Editing a nanobody against a DUF3263 domain-containing protein

The target, a DUF3263 domain-containing protein from Actinomycetota: MVSVDDPATEASDLADREQRILAFERQWWKLEGSKEQAIRNEFGFSPTRYYQLLNGLVDRPEALAYDPMTVKRLRRLRANRRRQRTARQLGIQL

The starting nanobody: QVQLQESGGGLVEAGGSLRLSCLGSGLISSFYEVGWFRQAPGKEREFVASIYWSSGDTNYADSVKGRFTISRDNAKNTVYLQMSSLKPEDTAVYYCAGVTYDDRKVWGQGTQVTVSS

Structure prediction before any mutation:
Amino acid sequence: MVSVDDPATEASDLADREQRILAFERQWWKLEGSKEQAIRNEFGFSPTRYYQLLNGLVDRPEALAYDPMTVKRLRRLRANRRRQRTARQLGIQL
Amino acid sequence: QVQLQESGGGLVEAGGSLRLSCLGSGLISSFYEVGWFRQAPGKEREFVASIYWSSGDTNYADSVKGRFTISRDNAKNTVYLQMSSLKPEDTAVYYCAGVTYDDRKVWGQGTQVTVSS
Repeated sequence: MVSVDDPATEASDLADREQRILAFERQWWKLEGSKEQAIRNEFGFSPTRYYQLLNGLVDRPEALAYDPMTVKRLRRLRANRRRQRTARQLGIQL
Repeated sequence: QVQLQESGGGLVEAGGSLRLSCLGSGLISSFYEVGWFRQAPGKEREFVASIYWSSGDTNYADSVKGRFTISRDNAKNTVYLQMSSLKPEDTAVYYCAGVTYDDRKVWGQGTQVTVSS
């Protein structure tokens, strides 16, 4: 993916791939099959690669400004997963 | 466990109306979006309508716009699909489904809607 076009827009906007990832997070559940299959179909790369990109994207202020509902949901999801993992390691039921 | 249960299906004449209900149970605050899907005999399951739990924003398939209305009652943990101007091609098993903040899809068992001409 070419990542650099216009310096002015680059400072304020998400790249096309990043926009597509957020759009996918809004709509994947409406498709048949697993999320992992849909990732391969839509992006052509592994779920591991997808989640690495998604995790970095969710922390960016540009992503929050672009799609605040999706980013806030994804941040909540990540926080819940971290809480569940910690509770399991400590033997605490949530 | 989060579960969804549909009700309200049945037989109705073309041009008629029917309201489907989808009752959520368990940790209902887990849902981000809830919607309706349908599957006619010999066809793939298709999206019908959905509603975002927090904002109330709705989405509709083109084939049902203007005829179907999705709504929610947060106090009753229920999503409704008001269907009007029903056509024989609306005949299908209707499924309620939702996606949780944990990225889980939850499906109901389905309710049959049959539209006779």

The site is mostly helical. One part spans target Glu25 to Lys35 and includes a short loop, Leu31 to Gly33; the other runs from Met69 to Arg81. Numbering is sequential along each chain and follows no antibody scheme. All structures and effects described here come from a prediction model, with no binding measured in the laboratory. Each variant is built on and compared with the working design, the best obtained up to that point.

1. Changing serine 54 to phenylalanine, in CDR2, leaves predicted binding unchanged. The serine only grazes target Met69, and the larger ring finds no lasting partner. The working design keeps its serine.

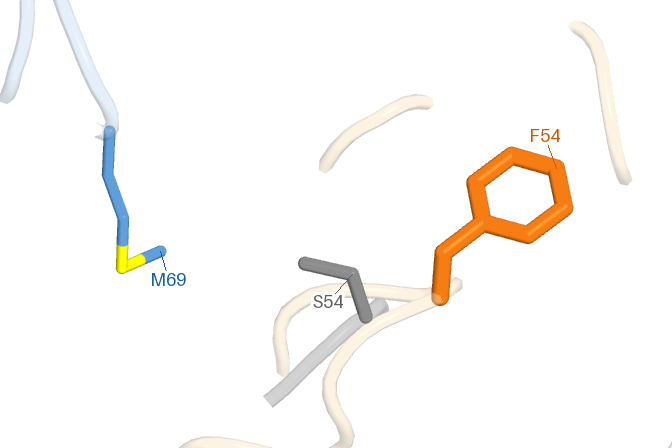
Serine 54 to phenylalanine near target Met69, with the old side chain gray, the new one orange and target residues blue. Only one of the repeated predictions is pictured each time, with dashes for its possible hydrogen bonds; the discussion ignores those that don't recur across predictions.

2. With tyrosine 101 to tryptophan, in CDR3, predicted binding is again unchanged. Both rings rest against target Arg73 and Arg76. Aromatic faces pair well with arginine, and either ring appears adequate here. Tyrosine stays.

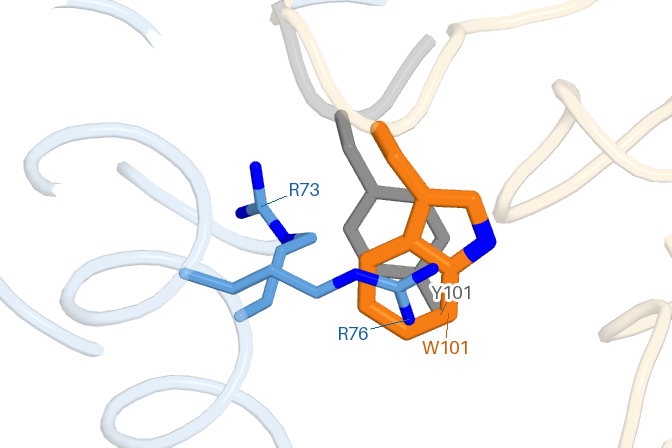
Tyrosine 101 to tryptophan, with target Arg73 and Arg76.

3. Aspartate 102 to tyrosine, in CDR3, performs about the same in silico. The aspartate brushes target Leu77 and Arg81, whereas the tyrosine lies against target Asn80 and Gln84 and hydrogen-bonds to Arg83. These new contacts bring no evident gain, and the edit is dropped.

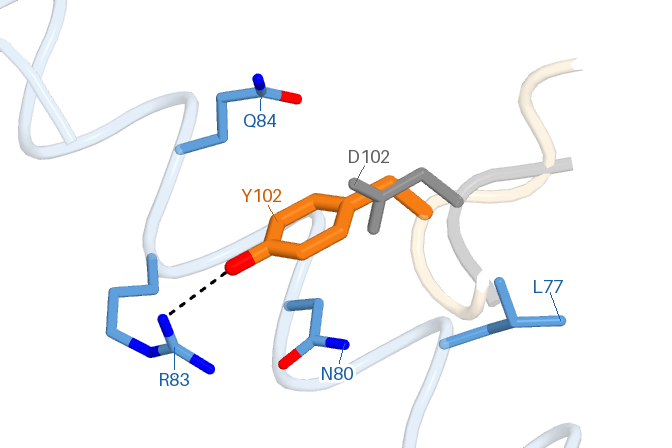
Aspartate 102 to tyrosine, with target Leu77, Asn80, Arg83 and Gln84.

4. Lysine 105 to aspartate, in CDR3, sharply reduces predicted binding. The lysine lies along target Trp28 and Trp29 and hydrogen-bonds to the backbone of target Leu31 and Gly33. The variant cannot be placed reliably on the target. Aspartate is probably too short to cover the rings, and it cannot donate hydrogen bonds to backbone carbonyls.

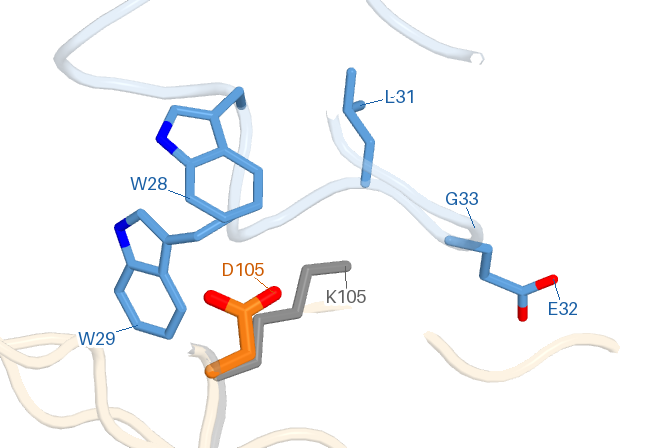
Lysine 105 to aspartate, laid onto the earlier design's pose, with target Trp28, Trp29 and Leu31 to Gly33.

5. Glycine 35 to glutamine, in CDR1, underperforms badly in silico. The glycine makes glancing contact with target Trp29, and the variant has no dependable binding orientation. A likely explanation is that the absence of a side chain leaves room for the tryptophan.

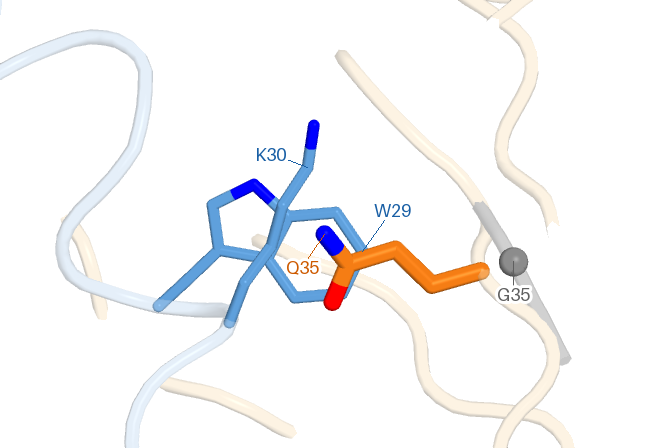
Glycine 35 to glutamine, laid onto the earlier design's pose, with target Trp29 and Lys30.

6. For aspartate 102 to alanine, predicted binding is unchanged. The faint contacts with target Leu77 and Arg81 disappear at no apparent cost. Since acidic, aromatic and small side chains perform alike, this CDR3 position seems peripheral. Aspartate remains.

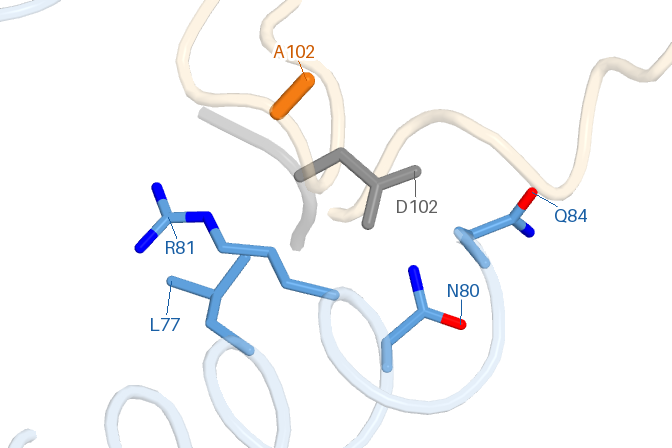
Aspartate 102 to alanine, with target Leu77, Asn80, Arg81 and Gln84.

7. Valine 34 to proline, in CDR1, reduces predicted binding. The valine scarcely meets target Trp29, so lost contact hardly explains why the variant's placement becomes uncertain. Proline restricts the backbone and lacks an amide hydrogen, which may distort this stretch of the nanobody.

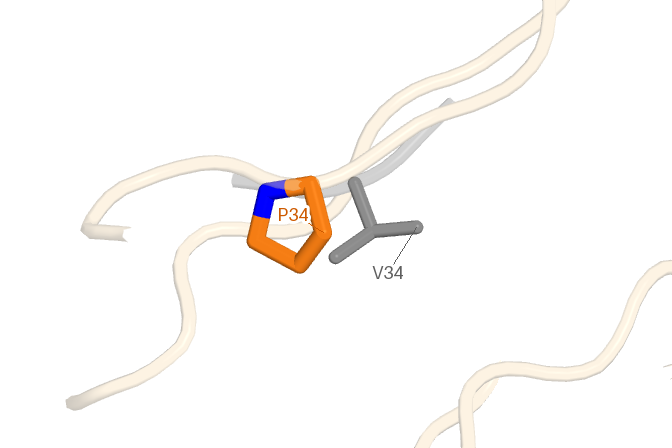
Valine 34 to proline, with no target residue near enough to draw.

8. The variant carrying aspartate 103 to methionine, in CDR3, underperforms in silico. The aspartate sits against target Trp28 and forms salt bridges with target Lys35 and Arg73, though the like charge of target Glu25 is close. With methionine, no trustworthy complex emerges. The salt bridges apparently matter more than relief from that repulsion.

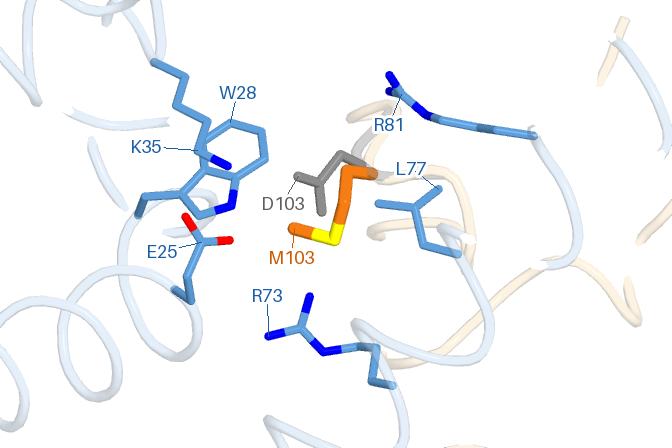
Aspartate 103 to methionine, with target Glu25, Trp28, Lys35, Arg73, Leu77 and Arg81.

9. Lysine 105 to phenylalanine greatly reduces predicted binding, and the model settles on no clear arrangement. A ring might seem suited to target Trp28 and Trp29, but it offers no hydrogen bonds to the backbone of target Leu31 and Gly33. This CDR3 position appears to need a donor as well as a nonpolar surface.

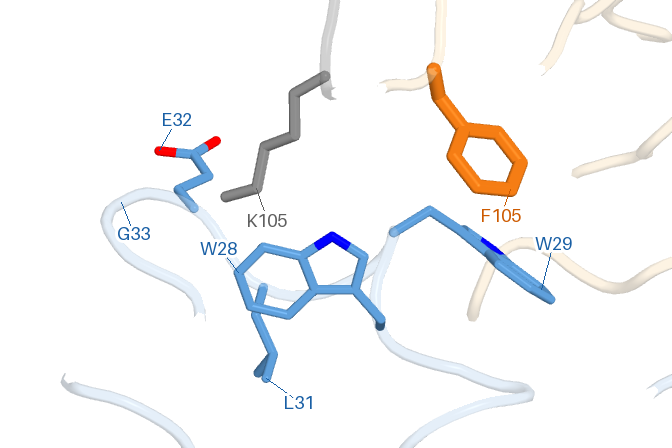
Lysine 105 to phenylalanine, with target Trp28, Trp29 and Leu31 to Gly33.

10. Glutamate 33 to glutamine, in CDR1, improves predicted binding. Both side chains lie against target Trp29 and hydrogen-bond to it. Glutamine gives up a salt bridge with target Lys30 but gains a hydrogen bond to the backbone of target Arg26. Its amide can donate where a carboxylate only accepts, which plausibly makes the exchange favorable. This variant becomes the working design.

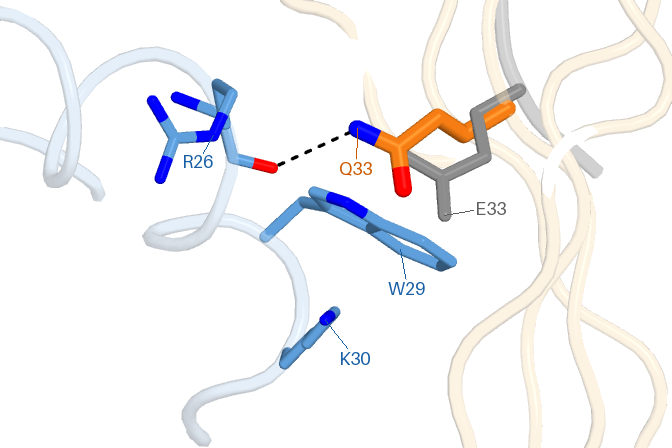
Glutamate 33 to glutamine, with target Arg26, Trp29 and Lys30.

11. With tyrosine 32 to aspartate, in CDR1, predicted binding is reduced. In the working design, the tyrosine leans on target Arg73 and hydrogen-bonds both to it and to the backbone of target Glu25. Aspartate stays against Arg73 and forms a salt bridge, but loses the link to Glu25. Charge pairing seems a poor substitute for a ring that spans both parts of the site.

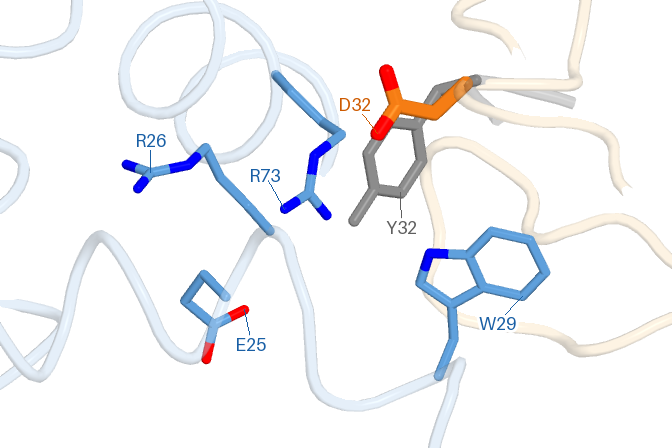
Tyrosine 32 to aspartate, with target Glu25, Arg26, Trp29 and Arg73.

12. Tyrosine 101 to arginine underperforms in silico. A CDR3 ring resting on target Arg73 gives way to a positive charge near target Arg76, and the nanobody shifts, perhaps through repulsion. Binder Gln33 loses its hold on target Arg26 and Trp29. Binder Gln33 and Phe37 now meet target Trp28, and binder Tyr32 hydrogen-bonds to the backbone of target Met69, but these contacts evidently do not compensate.

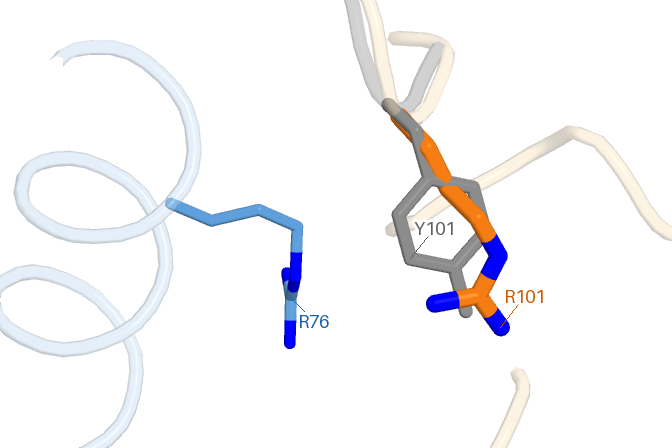
Tyrosine 101 to arginine, with the old binder laid onto the new pose and target Arg76 drawn.

13. The variant carrying lysine 105 to arginine outperforms the working design in silico. Arginine preserves the contacts with target Trp28 and Trp29 and the backbone hydrogen bonds to target Leu31 and Gly33, and adds one to the backbone of Trp29. Binder Val99 also gains contact with target Trp28. The guanidinium group probably helps by supplying more donors on a similarly long, positive side chain. The edit joins Gln33 in the working design.

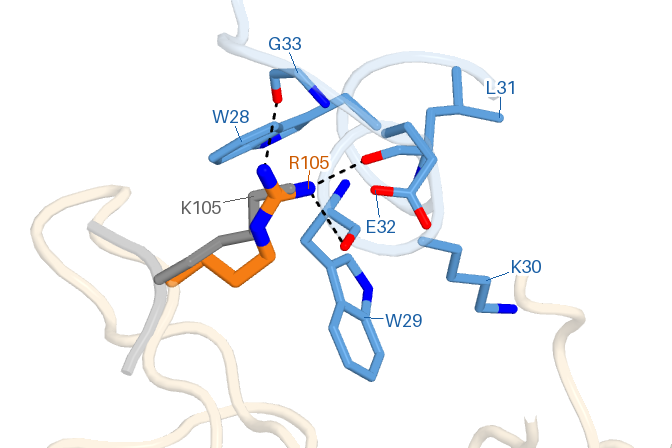
Lysine 105 to arginine, with target Trp28 to Gly33.

14. Valine 99 to methionine, in CDR3, strongly reduces predicted binding. Either residue touches target Trp28 and Trp29, and the losses appear elsewhere. Binder Asp103 and Arg105 come away from target Trp28, and binder Tyr32 loses its hydrogen bond to the backbone of target Glu25. The longer side chain may crowd its neighbors out of place.

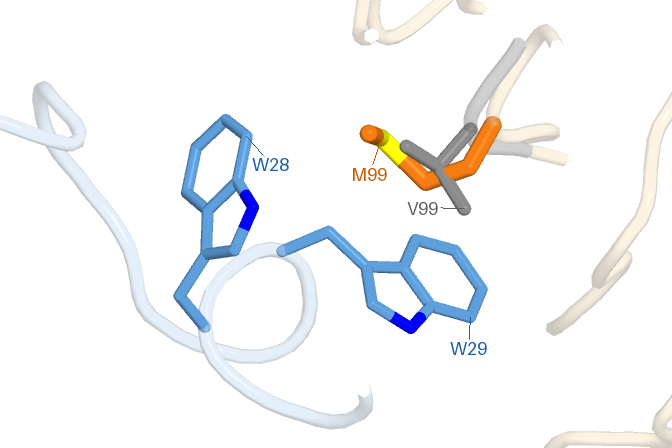
Valine 99 to methionine, with target Trp28 and Trp29.

15. Predicted binding is much reduced by tyrosine 32 to threonine. The hydrogen bonds from this CDR1 position to target Glu25 and Arg73 vanish, leaving only slight contact with Arg73. Threonine retains a hydroxyl but presumably lacks the reach, and it has no charge to recover part of the loss as aspartate may.

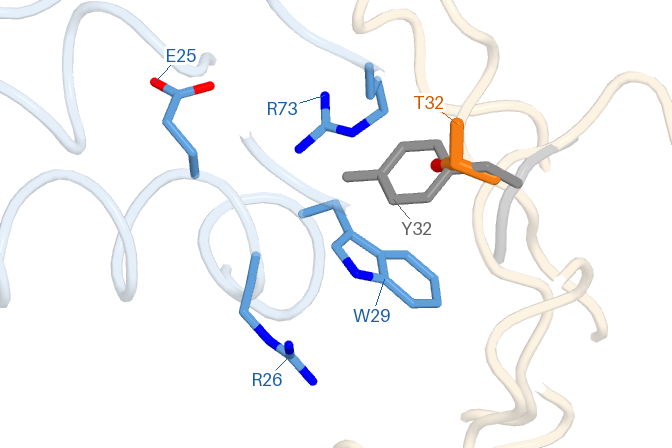
Tyrosine 32 to threonine, with target Glu25, Arg26, Trp29 and Arg73.

16. Aspartate 57 to glutamate, in CDR2, leaves predicted binding unchanged. Neither acid engages the target consistently. Binder Tyr52 loses contact with target Met69 without an evident penalty, suggesting that this edge contributes little. The edit is not kept.

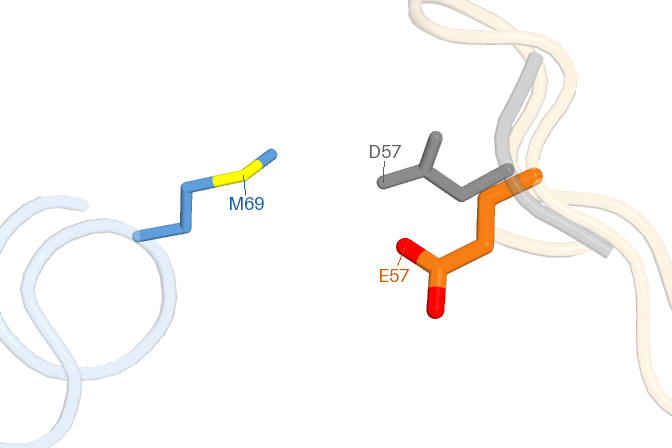
Aspartate 57 to glutamate, with target Met69.

17. Glycine 35 to glutamate underperforms by a wide margin in silico. Where glycine sits lightly beside target Trp29, the variant yields no credible placement. Neutral glutamine has the same effect at this CDR1 position, pointing to bulk rather than charge as the likely cause.

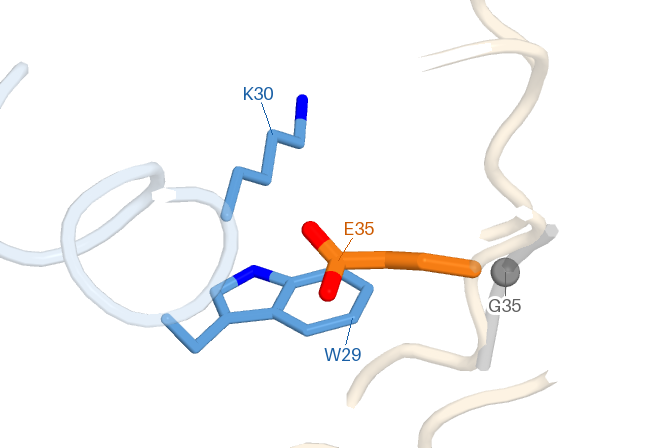
Glycine 35 to glutamate, laid onto the earlier design's pose, with target Trp29 and Lys30.

The best design overall carries glutamate 33 to glutamine and lysine 105 to arginine. It far outperforms the starting nanobody in silico, although confidence in its modelled interface is only moderate.

Its sequence: QVQLQESGGGLVEAGGSLRLSCLGSGLISSFYQVGWFRQAPGKEREFVASIYWSSGDTNYADSVKGRFTISRDNAKNTVYLQMSSLKPEDTAVYYCAGVTYDDRRVWGQGTQVTVSS

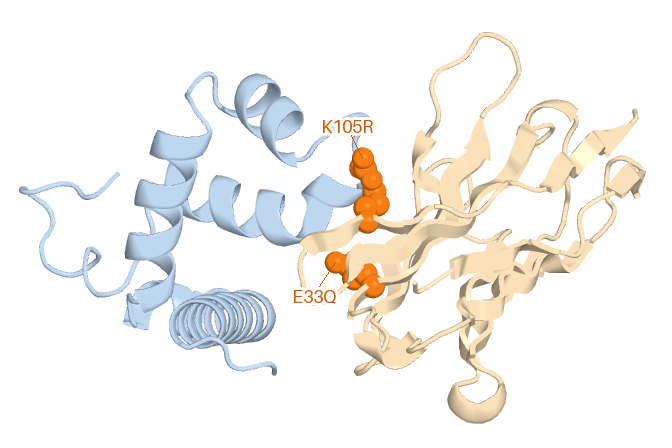
The final complex, with the target pale blue, the binder pale orange and the side chains that differ from the start as orange spheres.

The predictions favor a binder that fits closely around target Trp28 and Trp29 and donates hydrogen bonds to the nearby backbone. On the binder, this means a long, positive donor at 105, preferably arginine, an amide at 33, compact valine at 99 and glycine at 35. Target Arg73 is the other focus, served by binder Tyr32, an aromatic ring at 101 and Asp103, which also pairs with target Lys35. In the framework, binder Phe37 and Phe47 lie against target Lys30 and binder Arg45 pairs with target Glu32, though these positions are untested.

The predictions disfavor added bulk at binder positions 35 and 99, proline at 34, short side chains at 32, positive charge at 101, loss of the acid at 103, and an acid or nonpolar ring at 105. Positions 54, 57 and 102 tolerate the edits tried but gain nothing from them.